# Designing a minibinder against a MarR family regulator

The target, a MarR family DNA-binding transcriptional regulator from Alphaproteobacteria: MVPEERLIQWMEALEAYARDWDKVFEGHPHYFTQEYWYLFVGVVTSAWEGRSLTINAACQMMKTGSARTREDRLKKAVQDGYLLKVRSESDRRTTYVMPSEMLESKIRGHLERTYLRTAEAFLPHQKNGQA

The starting binder, 90 residues long: MDEEEEQEELEEEFEKLSDEVLDNLLSQLEEIVKLMEEAYNNKDPEENSELILKIFELFPDLVFSFGSAKSVSVVLKILRKRIRRDRERQ

Backbone model:
């Protein structure tokens, strides 16, 4: 059985996570979905790993939706300046999806802040936090 | 149309959630806490990395299921009341 205090700590972390994502994309409430989380985090982390994603591979980051729905989500993110379509220099028929610098910065900050909040919830308590 | 009116409408909507739905949400939270405590309580650091990544994927699934940050806050407020009620019965 999980102690009430632990459940409350995790509820606070979940709430902070939700508020942070909402604030990061303030003015664009349609980005508050699992599918845009998958898309944005997937594209940004792929770029960090040096991977090039085709449009189809980027769309497949999303778990639900028809092919048309996934393309529409990606097009909206491109229109809003979060994603960039970049043609391959070696194969002009291949188009890659990359994060803009703005999106990369926003996602990095979001992940760093949520990691810090999670660590604070556990580290002081585990380091003999009987006080 | 203001934010306070929207909050009250969300509270009315989510207060109608059944005990079964609320129990399922509480069970998901308990599972996340148990996984995090497993990762923290002296597991191999390499295994801890895999568990932490799994936990970070579970946060989006739980958070975004309610459609807005305001809805998350309301649901968690209701769950806190339920936890206190259940504790008083023990």
């Amino acid at each position: 059985m999980v102690p009430e205090e632990r459940l409350i700590q995790w509820m606070e972390a979940l709430e902070a996570y939700a508020r942070d994502w909402d604030k990061v994309f303030e003015g664009h409430p349609h980005y508050f979905t699992q599918e845009y989380w998958y898309l944005f985090v997937g594209v940004v982390t792929s770029a960090w790993e040096g991977r090039s994603l085709t449009i189809n591979a980027a769309c497949q980051m999303m778990k639900t939706g028809s092919a048309r729905t996934r393309e529409d989500r990606l097009k909206k993110a491109v229109q809003d300046g979060y994603l960039l379509k970049v043609r391959s220099e070696s194969d002009r028929r291949t188009t890659y999806v990359m994060p803009s610098e703005m999106l990369e910065s926003k996602i990095r900050g979001h992940l760093e802040r949520t990691y810090l909040r999670t660590a604070e919830a556990f580290l002081p308590h585990q380091k003999n936090g009987q006080a | 149309m203001d934010e306070e009116e929207e909050q009250e409408e969300l509270e009315e909507e989510f207060e109608k959630l059944s005990d079964e739905v609320l129990d399922n949400l509480l069970s998901q939270l308990e599972e996340i806490v148990k996984l995090m405590e497993e990762a923290y309580n002296n597991k191999d650091p390499e295994e801890n990395s895999e568990l932490i990544l799994k936990i970070f994927e579970l946060f989006p699934d739980l958070v975004f299921s309610f459609g807005s940050a305001k809805s998350v806050s309301v649901v968690l407020k209701i769950l806190r009341k339920r936890i206190r009620r259940d504790r008083e019965r023990q």

The site follows the target's N-terminal helix, where nonpolar Leu7, Trp10, Met11 and Leu14 lie near charged Glu4, Arg6 and Glu15. It extends to target Tyr17, Phe32, Gln34 and Trp37, and to the region around Phe122.

All complexes here are computer models, and the binding outcomes are predicted from them, not measured. Each step alters the parent sequence, meaning the best design so far.

## Step 1: Alanine in place of Val33

Problem: How does alanine in place of Val33 change predicted binding?

Solution: It leaves binding as is. On binder helix 2, valine touches target Val2, Arg6, Leu7 and Trp10, while the shorter alanine reaches only Val2. The lost contacts appear dispensable, and the parent sequence stays.

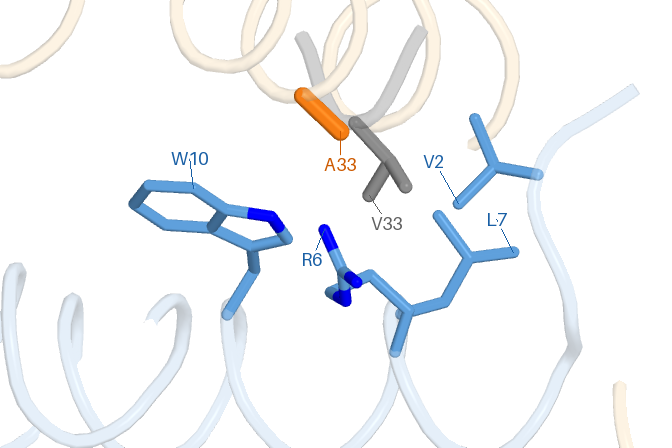
Alanine (orange) in place of Val33 (gray), with target Val2, Arg6, Leu7 and Trp10 in blue. The close-ups each come from a single predicted structure, whose polar contacts are dashed; the description keeps to bonds found in a majority of the models.

## Step 2: Arginine in place of Leu79

Problem: Can a variant with arginine in place of Leu79 out-bind the parent sequence?

Solution: No, it is predicted to fall far short. Leucine on binder helix 4 rests against target Met11; with arginine, the binder cannot be placed reliably. A charge probably suits this nonpolar spot poorly, and leucine stays.

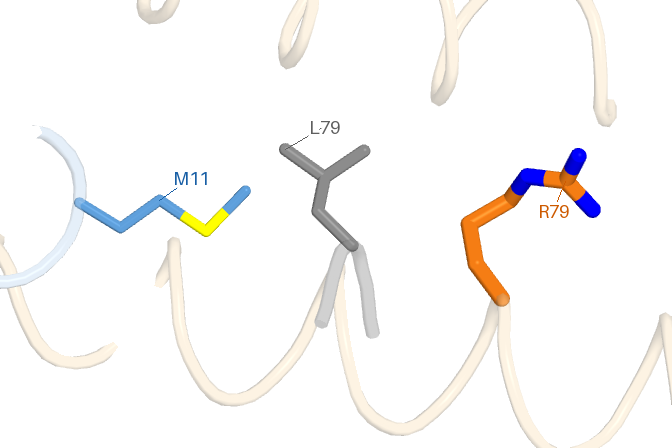
Arginine in place of Leu79, overlaid on the parent's pose, with target Met11.

## Step 3: Threonine in place of Asn41

Problem: Would threonine in place of Asn41 hurt the binder's grip?

Solution: No, binding is expected to hold steady. Neither residue on binder helix 2 makes lasting contact with the target, which may explain the indifference. Asparagine stays.

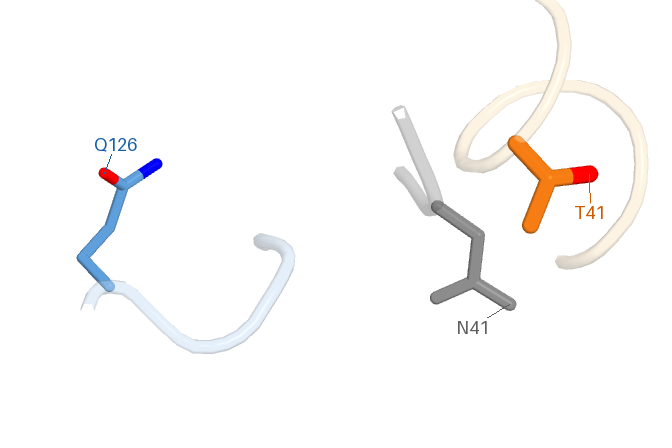
Threonine in place of Asn41, with target Gln126.

## Step 4: Phenylalanine in place of Leu76

Problem: Does phenylalanine in place of Leu76 raise predicted binding?

Solution: It does, by a large margin. Leucine on binder helix 4 lies against target Met11 and Glu15. Phenylalanine keeps both and also reaches Leu14, so its broad ring plausibly fills this nonpolar surface better. Elsewhere, binder Phe56 gains target Trp37 and binder Phe64 gains target Tyr17, while binder Met36 loses target Thr118 and Phe122. The substitution is carried forward.

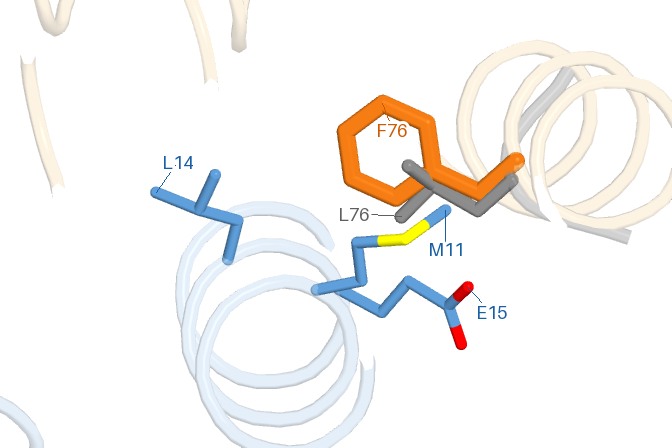
Phenylalanine in place of Leu76, with target Met11, Leu14 and Glu15.

## Step 5: Tyrosine in place of Arg87

Problem: What is the predicted binding consequence of tyrosine in place of Arg87?

Solution: None. Arginine on binder helix 4 touches target Met1 and hydrogen-bonds to the Val2 backbone. Tyrosine does the same and spreads over target Val2, Pro3, Glu4 and Leu7. Covering a possibly mobile chain end seems to earn little, and arginine stays.

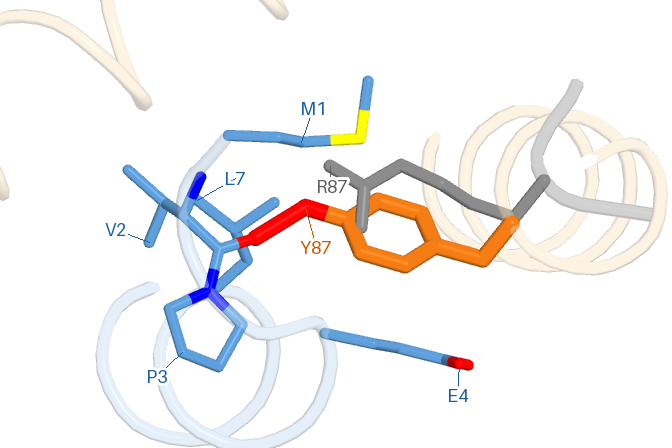
Tyrosine in place of Arg87, with target Met1, Val2, Pro3, Glu4 and Leu7.

## Step 6: Isoleucine in place of Phe59

Problem: What does isoleucine in place of Phe59 do to modeled binding?

Solution: It leaves it about the same. From binder helix 3, either side chain meets target Leu14 and Tyr17, suggesting that nonpolar bulk suffices without a ring. Phenylalanine stays.

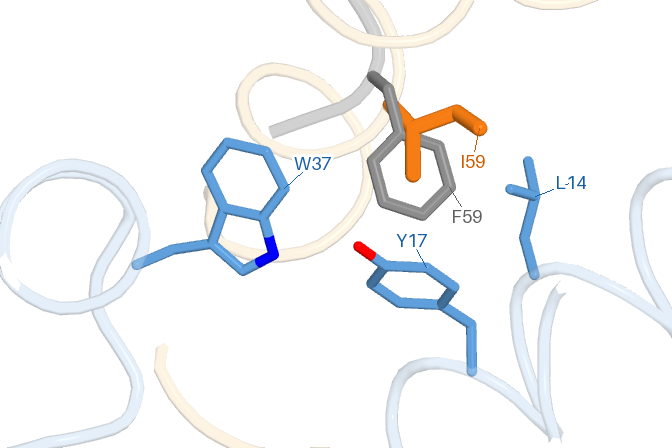
Isoleucine in place of Phe59, with target Leu14, Tyr17 and Trp37.

## Step 7: Glutamine in place of Met36, valine in place of Ala39

Problem: With glutamine in place of Met36 and valine in place of Ala39, can the variant out-bind the parent sequence?

Solution: Yes, it is predicted to. Methionine on binder helix 2 leans on target Trp10. Glutamine keeps that contact and reaches target Phe122, while its amide hydrogen-bonds to Trp10 and the Ala121 backbone. Binder position 39 has no lasting target contact before or after. The new bonds are a plausible cause, but neither substitution is tested alone. Both are carried forward.

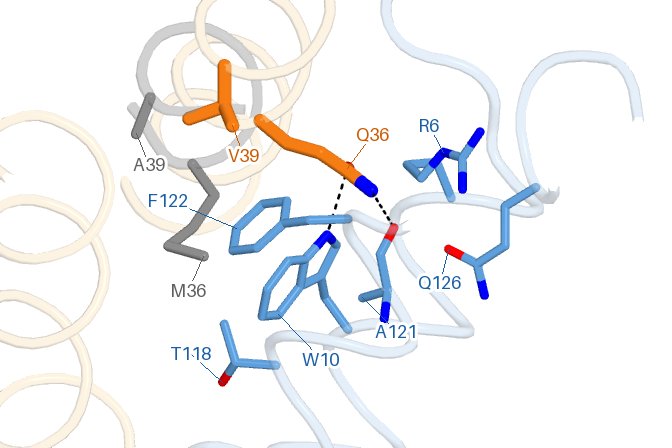
Glutamine in place of Met36 and valine in place of Ala39, with target residues including Trp10, Ala121 and Phe122.

## Step 8: Tyrosine in place of Leu62

Problem: Would tyrosine in place of Leu62 loosen the binder's hold?

Solution: Yes, it is predicted to weaken binding greatly. Both residues on binder helix 3 touch target Leu14, so the contacts do not explain the drop. A larger ring with a polar hydroxyl may fit poorly in nonpolar surroundings. Leucine stays.

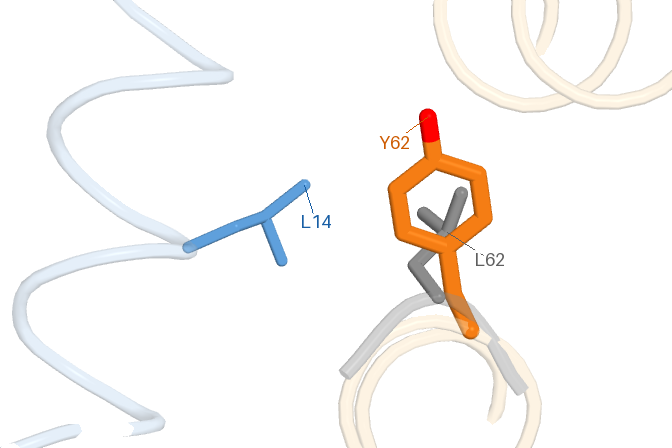
Tyrosine in place of Leu62, with target Leu14.

## Step 9: Valine in place of Leu79

Problem: Does valine in place of Leu79 raise binding?

Solution: It doesn't; predicted binding is flat. Valine preserves leucine's contact with target Met11. Taken with the arginine result, this suggests that the position needs a nonpolar side chain but tolerates a smaller one. Leucine stays.

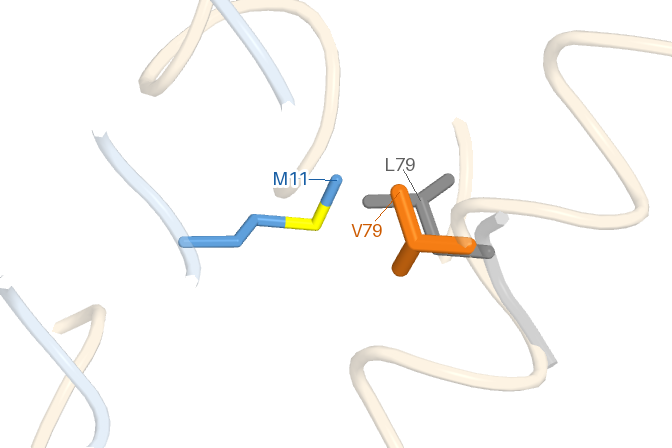
Valine in place of Leu79, with target Met11.

## Step 10: Aspartate in place of Ser68

Problem: What effect does aspartate in place of Ser68 have on computed binding?

Solution: None. In this binder loop, both residues only graze target Asp22 and Phe32. The added negative charge is probably too peripheral to matter, and serine stays.

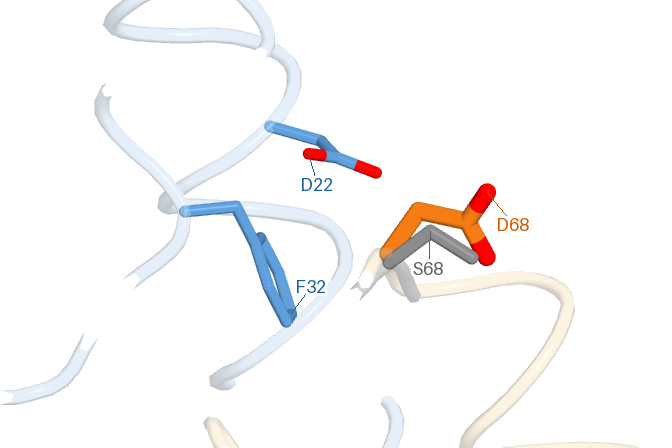
Aspartate in place of Ser68, with target Asp22 and Phe32.

## Step 11: Leucine in place of Pro60

Problem: How does leucine in place of Pro60 change binding?

Solution: It boosts predicted binding. Proline on binder helix 3 touches target Trp37 and Tyr38, whereas leucine sits against Tyr17, Gln34 and Trp37. Leucine may fit this largely aromatic patch better, and it restores a backbone NH that could steady the helix.

Meanwhile, binder Gln36 gains hydrogen bonds to target Arg6 and the Phe122 backbone, and binder Phe56 trades target Thr114, Tyr115 and Thr118 for Trp37. The substitution is carried forward.

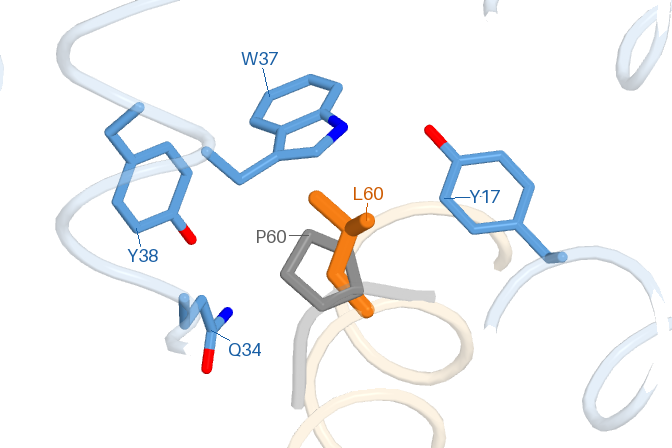
Leucine in place of Pro60, with target Tyr17, Gln34, Trp37 and Tyr38.

## Step 12: Alanine in place of Val33

Problem: Can alanine in place of Val33 improve on the current parent sequence?

Solution: No, the two tie in predicted binding. Valine now touches target Val2 and Arg6, and alanine keeps only Val2. As in step 1, the extra reach seems unimportant. Valine stays.

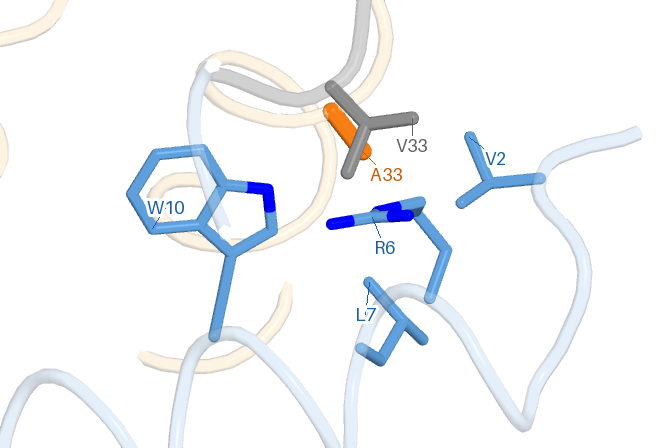
Alanine in place of Val33, with target Val2, Arg6, Leu7 and Trp10.

## Step 13: Arginine in place of Asn48, lysine in place of Arg82

Problem: Would arginine in place of Asn48, with lysine in place of Arg82, hurt the binder's grip?

Solution: No, modeled binding holds steady. These positions, on binder helices 3 and 4, make no persistent target contact in either form. Binder Leu60 loses target Tyr17 at no evident cost. Neither substitution is kept.

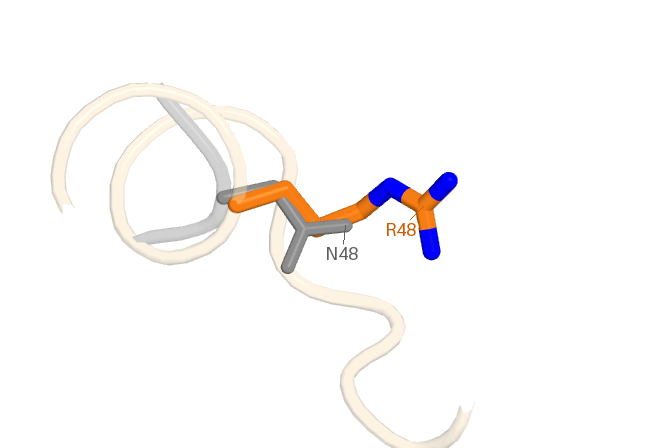
Arginine in place of Asn48, with no target residue near enough to draw.

## Step 14: Isoleucine in place of Leu58

Problem: Does isoleucine in place of Leu58 strengthen binding?

Solution: It doesn't; the prediction is level. Neither isomer on binder helix 3 steadily engages the target. Binder Asp61 loses its hydrogen bond to target Gln34, hinting that this bond is not essential. Leucine stays.

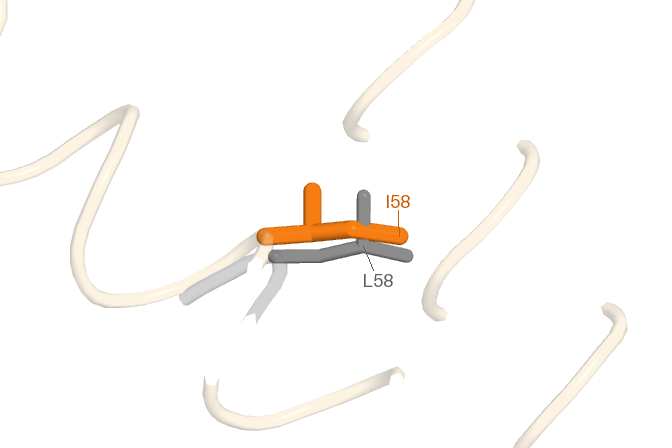
Isoleucine in place of Leu58, with no target residue near enough to draw.

## Step 15: Methionine in place of Ile32

Problem: What change in binding is expected from methionine in place of Ile32?

Solution: None. Both side chains on binder helix 2 lie against target Trp10, whose ring apparently accepts a branched or an unbranched nonpolar partner. Isoleucine stays.

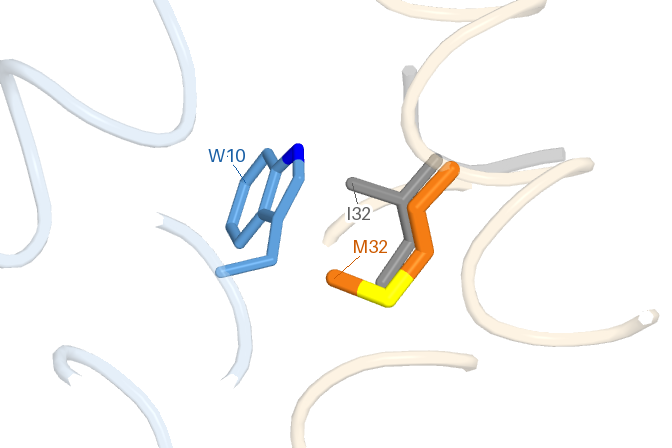
Methionine in place of Ile32, with target Trp10.

## Step 16: Arginine in place of Asn48

Problem: How does arginine in place of Asn48, on its own, change binding?

Solution: It leaves predicted binding unchanged. As in step 13, neither residue holds a target contact, so the new charge seems to lack a partner there. Asparagine stays.

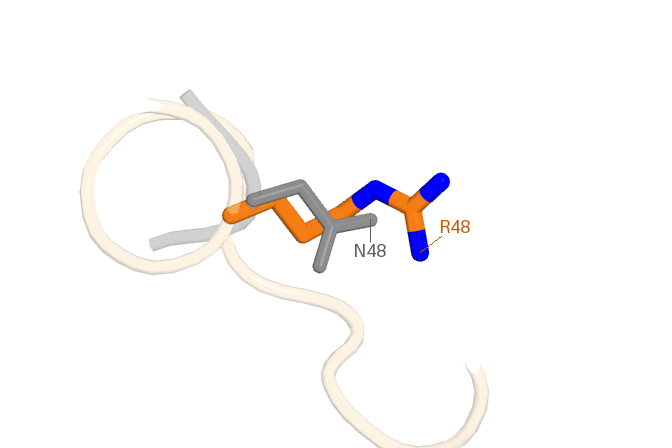
Arginine in place of Asn48, with no target residue close enough to show.

## Step 17: Methionine in place of Ile32, lysine in place of Glu46

Problem: With methionine in place of Ile32 and lysine in place of Glu46, can the variant out-bind the parent sequence?

Solution: No, the prediction is a tie. Methionine again preserves the contact with target Trp10. Position 46 on binder helix 3 has no lasting target contact with either charge. Neither substitution is kept.

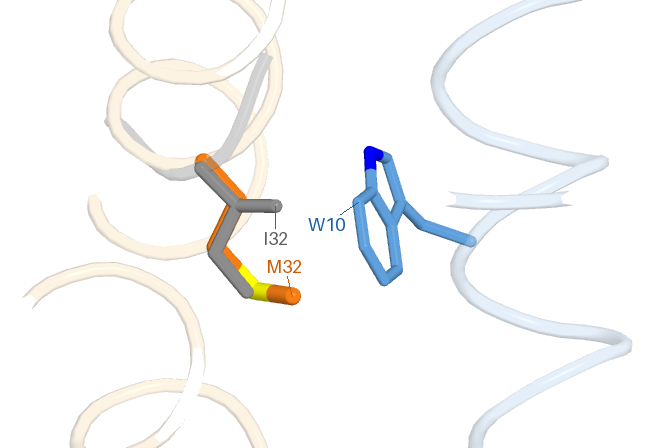
Methionine in place of Ile32, with target Trp10.

## What this target wants from a binder

The best design, from step 11: MDEEEEQEELEEEFEKLSDEVLDNLLSQLEEIVKLQEEVYNNKDPEENSELILKIFELFLDLVFSFGSAKSVSVVFKILRKRIRRDRERQ

It carries Gln36, Val39, Leu60 and Phe76, and is predicted to bind far better than the starting design, with a confidently modeled interface.

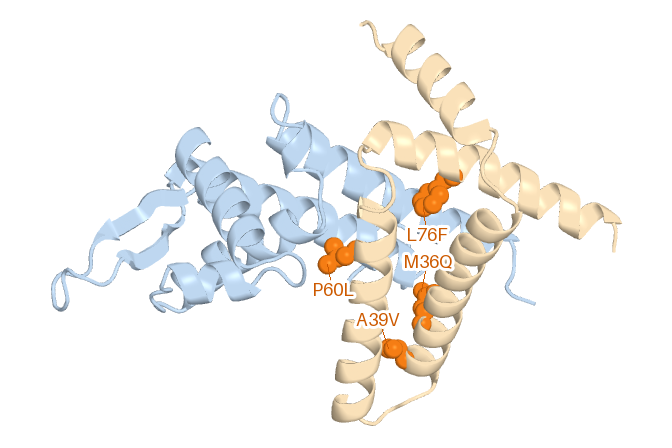
The final complex, with the target pale blue, the binder pale orange and side chains that differ from the start as orange spheres.

The predictions favor a nonpolar face along the target's N-terminal helix. That means a large aromatic at binder position 76, over target Met11 and Leu14, supported by leucine at binder position 62 and leucine or valine at 79. They also favor leucine over proline at binder position 60, which joins binder Phe64 against target Trp37. Binder positions 32, 33 and 59 accept the alternative nonpolar side chains tried.

Beside target Trp10 and the Ala121 and Phe122 backbone, the predictions favor a hydrogen-bonding glutamine at binder position 36, though it is tested only alongside Val39. Binder Arg80 and Arg84 form modeled salt bridges with target Glu15 and Glu4, respectively, but their worth is untested.

Substitutions confined to the rim or to positions off the interface bring no predicted gain. The ones to avoid put a charge at binder position 79 or a bulky, polar-tipped ring at 62, where the predictions strongly favor aliphatic side chains.